The target was the antibiotic biosynthesis monooxygenase from Devosia sp.

Target sequence: MRFINIWFKCRPGEAEQLLAIFRPMLPWIRARDGVLYFEPSLRDAEPDTVLVSECFASDAAHAAMWATPEFRRVGDALDRLVISRRVDVHHADTVLTDMRGDDPPDAGTGRLPPQTPADPP

Starting nanobody, numbered sequentially along the chain: QVQLQESGGGLVQPGGSLRLSCAASGFTFGSYYMRWYRQAPGEEREFVAFISFDGSVTNYADSVKGRFTISRDNGKNTLYLQMNSLKPEDTAVYFCVAENESRPSSWGQGTQVTVSS

Modelled complex:
Amino acid sequence: MRFINIWFKCRPGEAEQLLAIFRPMLPWIRARDGVLYFEPSLRDAEPDTVLVSECFASDAAHAAMWATPEFRRVGDALDRLVISRRVDVHHADTVLTDMRGDDPPDAGTGRLPPQTPADPP
Amino acid sequence: QVQLQESGGGLVQPGGSLRLSCAASGFTFGSYYMRWYRQAPGEEREFVAFISFDGSVTNYADSVKGRFTISRDNGKNTLYLQMNSLKPEDTAVYFCVAENESRPSSWGQGTQVTVSS
């Protein structure tokens, strides 16, 4: 799995415009084969920064999305607003998801019992 | 510090073939996606082809599918474009482009391809 965090910095007052580039594309992005999640968010303490957290099943799944004209247009639109970016890329063999709380014990689904609240990152 | 140098352009007759090369230095070549773009006089730059880190994923503009082949040799830090069945419409300056998540695209200086009888 390929995990990516990207911190996009924009000019003051432009963070919502930056999110608006992603918002109409999210259904298309999340429908790409091997996209496990793709989550843009605002940062309260840094109002001119948008964090995008992404996870792909493989490097090939990431490359397949990057190869499309649709995603290239997203990149081009971002480049008009983004003044800097930081990118962290991680690789992992597995993701463990633990769901605890009010869920009944899992007798038949094959899930591991959760230990902490654990939506995938 | 990314350096890209295209070569292999020239004058060719319609139906002919050319192979473009792009020599890369100043970065870890195998960590970058690579593209070919072209620009005809008075027109905007046009996407031609894409190749992933290890070459396992490729993509082409519809206008070149079946005629052009993108490839790379990470041992030689070189990107290639094999162009077959060339048409006058393929006349342009061809650019190689390097990109990854952390930086905007880096562009070469281009090589001229002219298809004319």

All structures and changes in binding described here came from computation, not from measurement.

The first mutant combined R35->Y, F50->W and N59->G. The binder's R35 and N59 had hydrogen-bonded to the target backbone at W66 and A67, respectively, and F50 had rested against both residues. Predicted affinity was far lower, and no reliable complex emerged. Lost hydrogen bonds or crowding by the larger rings could have been responsible.

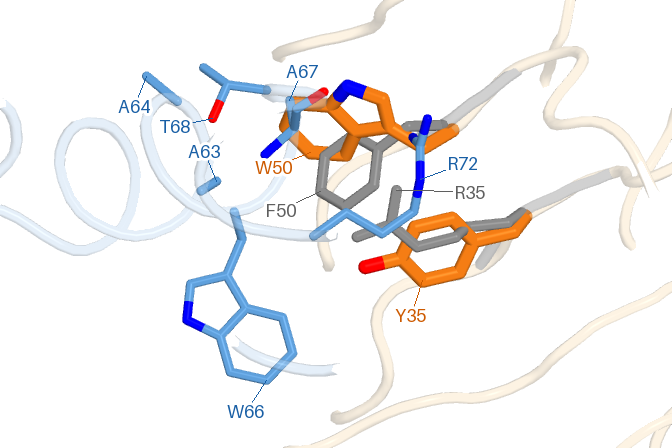
R35->Y and F50->W near target W66, A67 and R72, with old side chains in gray, new ones in orange and target residues in blue. Only one of the repeated predictions is pictured each time, with dashes for its possible hydrogen bonds; some don't hold up in repeat predictions, and the text doesn't count them.

Next came Y33->R, S52->R and E99->L. Y33 in CDR1 had lain against target H62, A63 and W66, hydrogen-bonding to H62 and the A63 backbone, while S52 had grazed A63 and E99 had touched W66. This mutant scored far below the starting sequence. Its placement was uncertain, perhaps because long, charged arginines suited this largely nonpolar helix face poorly.

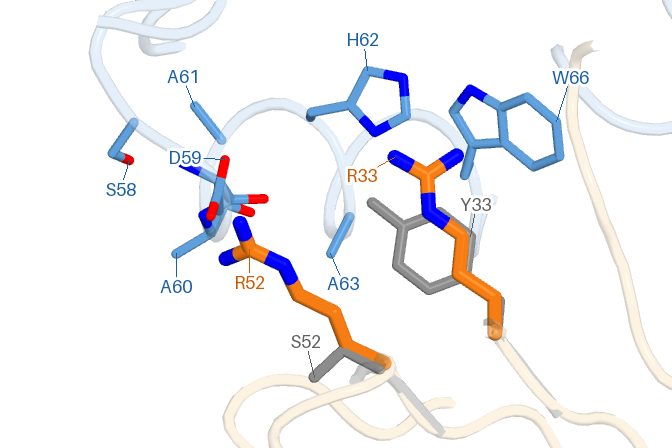
Y33->R and S52->R near target H62, A63 and W66.

Y33->F removed only the hydroxyl that bonded to target H62 and A63. Predicted binding was essentially unchanged, and the substitution was not kept. The ring still covered H62, A63 and W66, suggesting that it mattered more than the hydrogen bonds.

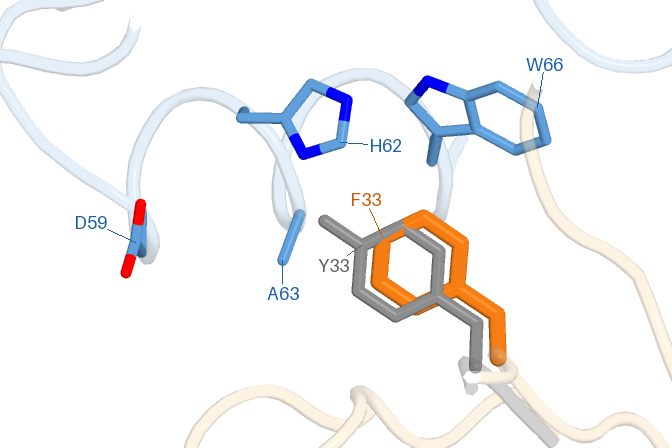
Y33->F beside target H62, A63 and W66.

F50->I put a branched aliphatic side chain in place of the CDR2 ring that lay on target W66 and A67. The mutant was predicted to bind much more weakly. It had no dependable pose, so hydrophobicity alone seemed insufficient here.

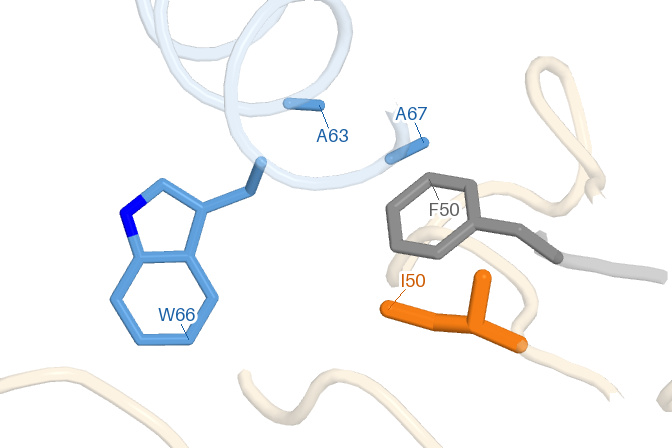
F50->I near target A63, W66 and A67.

F50->L offered the same target residues a side chain that branches farther from the backbone. Predicted binding was sharply reduced, again without a credible complex. Both results suggested a need for phenylalanine's broad, flat face.

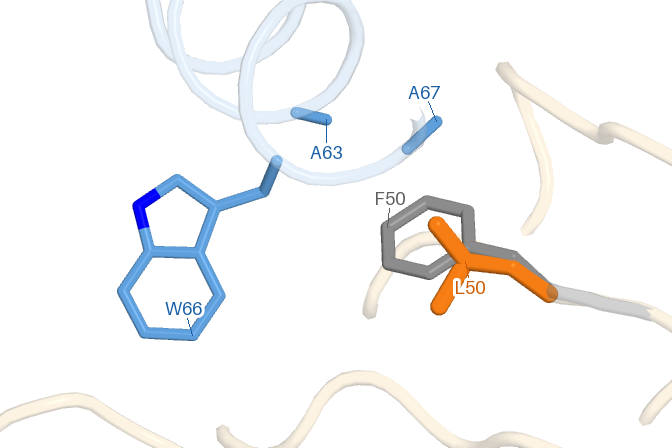
F50->L near target A63, W66 and A67.

S52->V changed a CDR2 serine that only brushed target A63. Predicted affinity was much lower, and the binder could not be placed reliably. So faint a contact did not explain the loss, though serine may have supported the loop's shape.

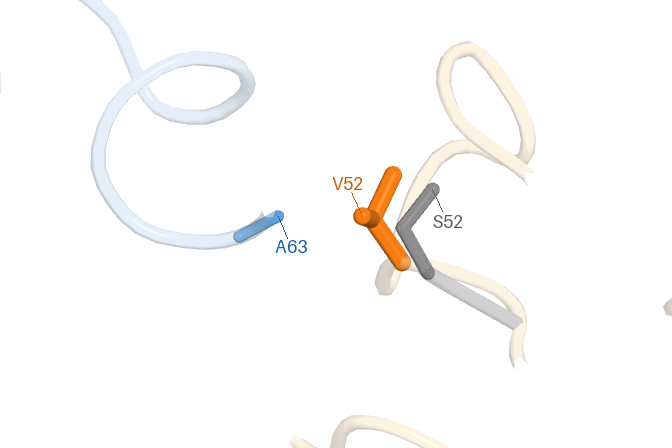
S52->V near target A63.

In CDR3, S105->K replaced a residue with no persistent target contact. This mutant scored above the starting design and became the parent sequence. The lysine formed a salt bridge with target D76, which apparently outweighed losing the binder's Y37 hydrogen bond to R72 and its E101 contact with W66.

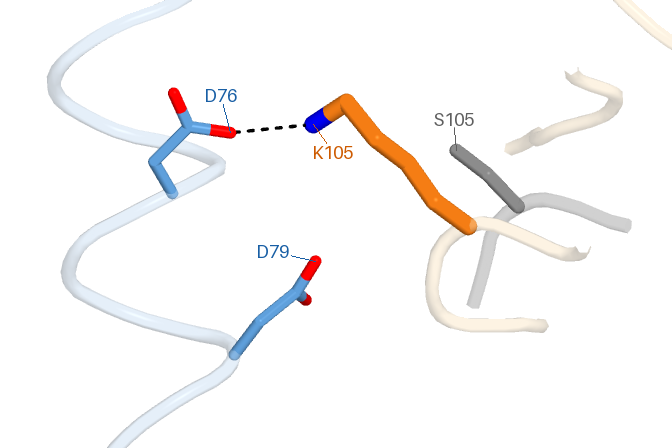
S105->K with target D76 and D79.

Y33->F then returned alongside N100->G and E101->D. Binder N100 had skimmed target W66. E101 had formed a salt bridge with R2, touched I4, H62 and V87, and hydrogen-bonded to H62 and, through its backbone, R85. The mutant was expected to be a far weaker binder. The shorter aspartate kept R2 but lost V87 and R85, and sat near the target's negative E54. That repulsion, or a loop loosened by glycine, may have been costly.

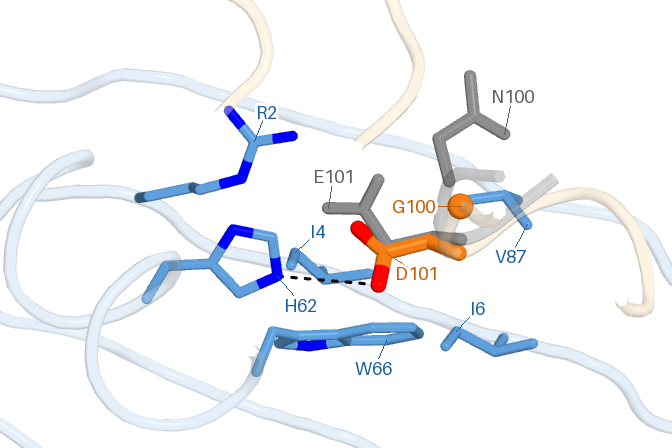
E101->D and N100->G near target R2, I4, H62, W66 and V87.

Another mutant joined Y33->F to S102->D and R103->Y. S102 had leaned on target V87, and R103 had just reached R85. It scored well below the parent sequence. D102 gained a salt bridge with R85 and Y103 met W66 and G75, but the binder's E101 now lay near target E54, a possible repulsion. No single substitution could be blamed.

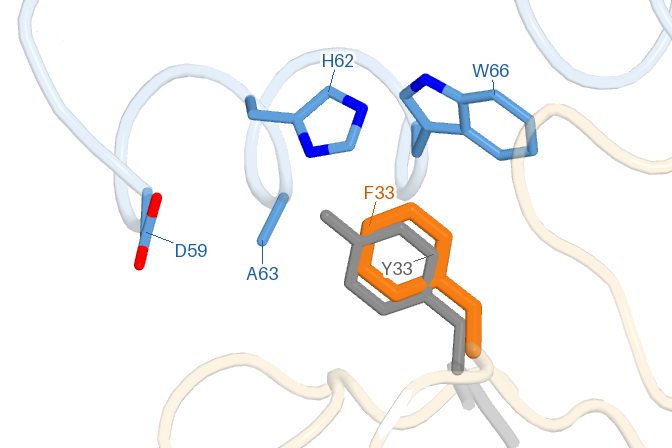
Y33->F with target D59, H62, A63 and W66.

F53->K, R103->Y and P104->G were tested together. The old residues had made only glancing target contacts: F53 with R2, R103 with R85, and P104 with D79 and R85. Predicted affinity was far higher, and all three were carried into the parent sequence.

Y103 now nestled among target I6, F8, F22, W66, F71 and L78 and hydrogen-bonded to E54, while its backbone and that of S102 bonded to R85. A hydrophobic pocket containing a carboxylate suits tyrosine's ring and hydroxyl. Since Y103 had not reached this far when followed by proline, glycine's flexibility may have let it in. K53 sat near the like-charged R2 and offered no obvious benefit, though the individual contributions were not separated.

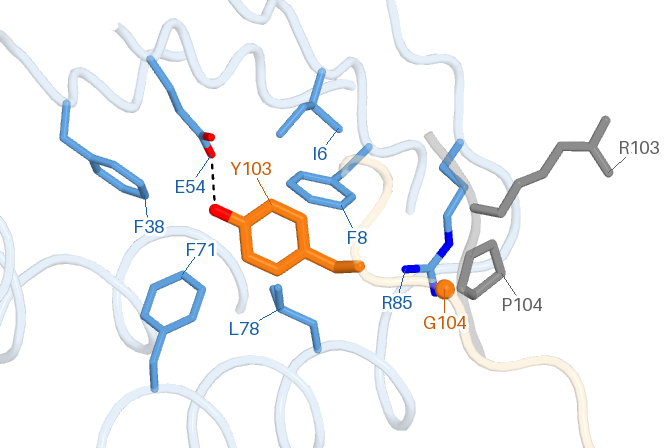
R103->Y and P104->G with target I6, F8, E54, F71, L78 and R85.

The next substitutions were V57->T, Y103->D and G104->D. V57 had lightly touched target A63 and A67, Y103 had filled the pocket, and G104 had grazed R85. Predicted binding was greatly reduced. T57 changed little and D104 lay against R85, while D103 contacted W66 and G75 but missed the pocket's interior. A short, charged side chain was probably a poor match for that greasy space near E54.

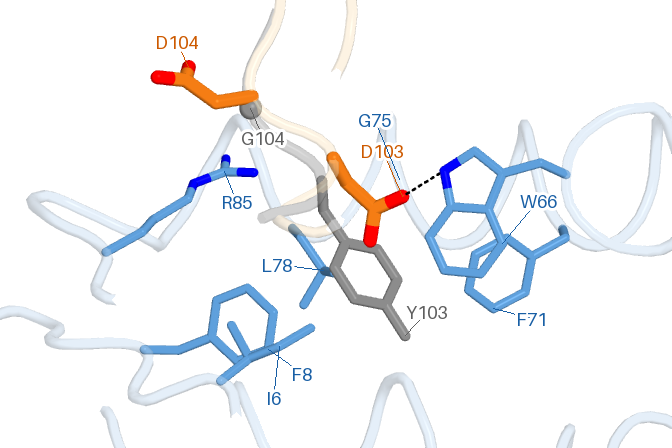
Y103->D and G104->D with target I6, F8, W66, G75 and R85.

Y103->R and G104->P restored the original residues at the pocket and beside target R85, together with E99->D at a marginal contact with W66. The mutant was predicted to bind far more weakly. R103 formed a salt bridge with D79 but left the pocket's interior empty, and S102 lost its backbone bond to R85. Because K53 was still present, the earlier gain more likely came from CDR3.

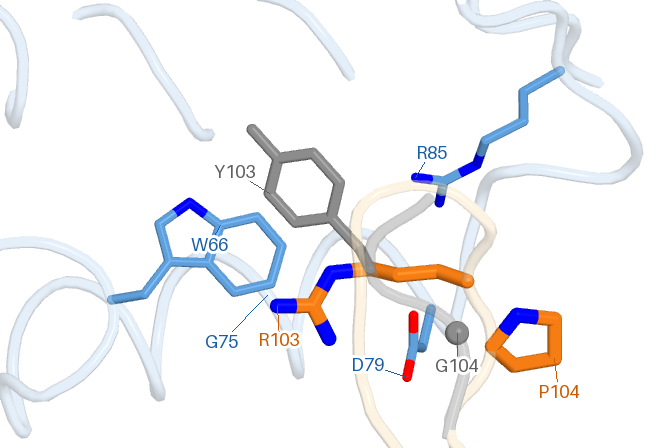
Y103->R and G104->P with target W66, G75, D79 and R85.

S102->F enlarged a residue that touched target R85 and V87. Predicted affinity was lower. The ring reached I4, V87 and V89, but binder E101 lost I4 and V89, and Y103 lost F22. The added bulk seemed to gain its contacts at its neighbors' expense.

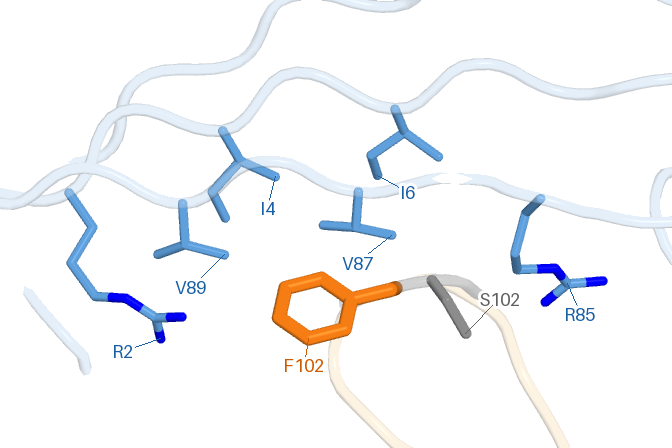
S102->F with target I4, R85, V87 and V89.

E101->D, S102->D and Y103->R altered the consecutive residues that engaged target R2, R85 and the pocket. This mutant scored far below the parent sequence. The R2 salt bridge and R85 backbone bonds survived, but D101 lost I4 and H62, and R103 retained only W66 and F71 of the pocket. Polar links evidently could not compensate for the missing nonpolar contact.

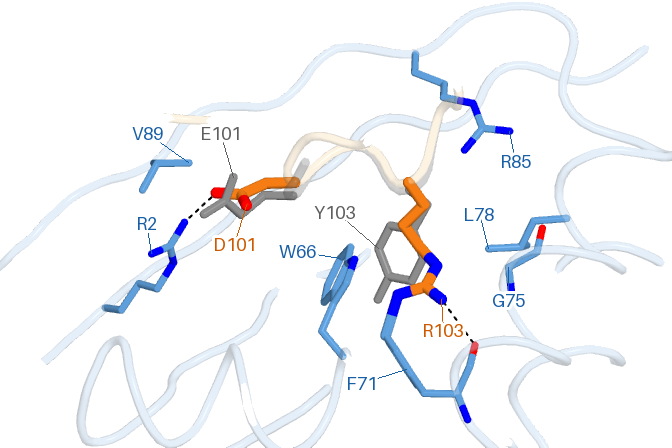
Y103->R and E101->D with target R2, W66, F71, R85 and V89.

Y33->F and S102->D, at the contacts with target H62 and R85, were then combined with K105->S. The lysine had been forming salt bridges with both D76 and D79. The mutant was expected to be a weaker binder. F33 and D102 kept their packing, whereas S105 merely brushed D79. Losing the salt bridges was the likeliest cause, consistent with the earlier predicted gain from lysine alone.

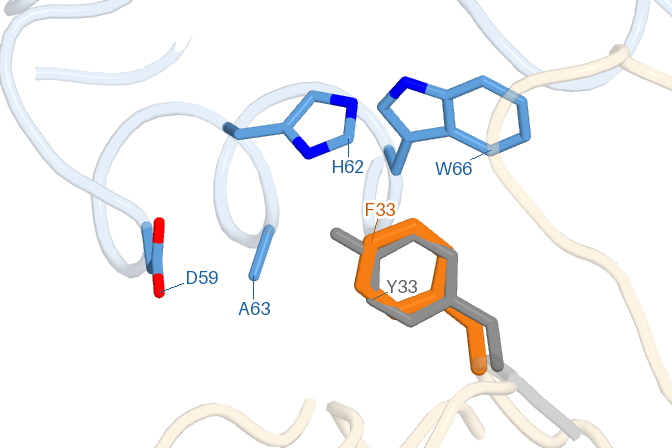
Y33->F alongside target H62, A63 and W66.

E99->Y placed a ring at a CDR3 position that scarcely reached target W66. Predicted binding was reduced. The tyrosine did settle against W66, but binder Y103 lost some packing with F22 and E54, hinting that the new ring disturbed its fit in the pocket.

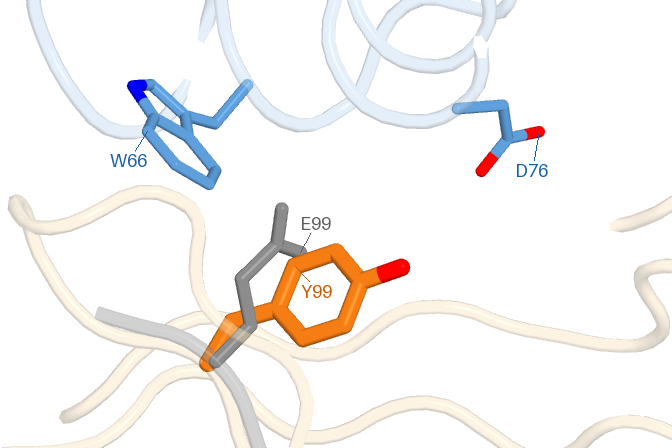
E99->Y with target W66 and D76.

Y33->R was tried alone, replacing the ring that covered target H62, A63 and W66. Predicted affinity was far lower, and no trustworthy pose was found. Given that phenylalanine had been tolerated, the missing aromatic surface or the added charge was probably responsible.

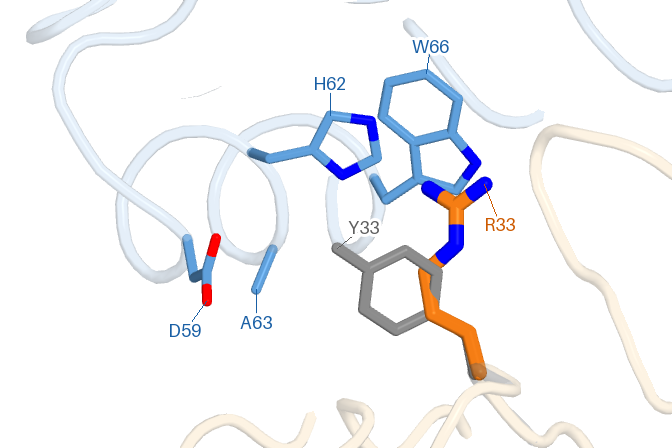
Y33->R near target H62, A63 and W66.

R35->W replaced an arginine that hydrogen-bonded to the target's W66 backbone and lay against R72 despite their like charges. The mutant was predicted to bind much more weakly. Tryptophan kept the R72 contact and binder E99 gained a hydrogen bond to W66, but the backbone bond vanished, as did K105's salt bridges. These losses apparently outweighed any relief from repulsion.

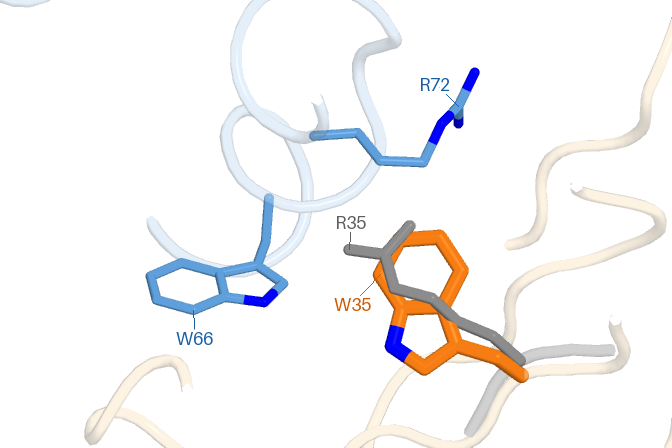
R35->W with target W66 and R72.

The best design overall carried F53->K, R103->Y, P104->G and S105->K. It scored far above the starting nanobody, and its interface was modelled with confidence.

Final sequence: QVQLQESGGGLVQPGGSLRLSCAASGFTFGSYYMRWYRQAPGEEREFVAFISKDGSVTNYADSVKGRFTISRDNGKNTLYLQMNSLKPEDTAVYFCVAENESYGKSWGQGTQVTVSS

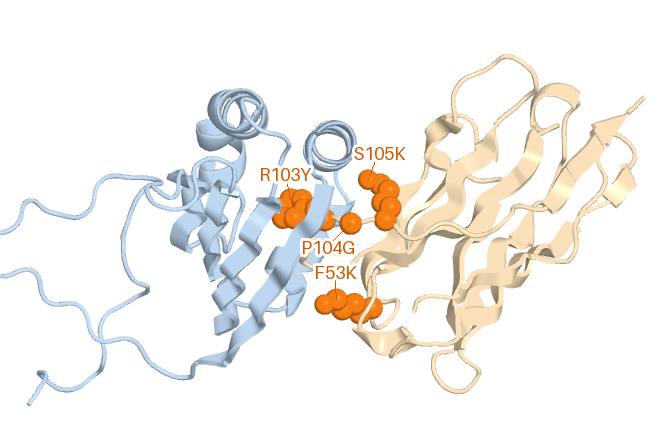
The final complex, with the target in pale blue, the binder in pale orange and side chains that differ from the start as orange spheres.

For this target, the predictions favored a tyrosine at binder position 103, filling the hydrophobic pocket and bonding to E54, followed by a flexible glycine. Around it, they favored glutamate at 101 for target R2, a small serine at 102 with its backbone bonded to R85, and lysine at 105 for D76 and D79. Against the target helix bearing H62, W66 and A67, they favored an aromatic ring at 33, arginine at 35, phenylalanine at 50 and serine at 52.

The predictions argued against charged residues at 103, arginine at 33, aliphatic replacements at 50, valine at 52, and large rings at 35, 99 or 102, where new contacts came at the cost of existing ones.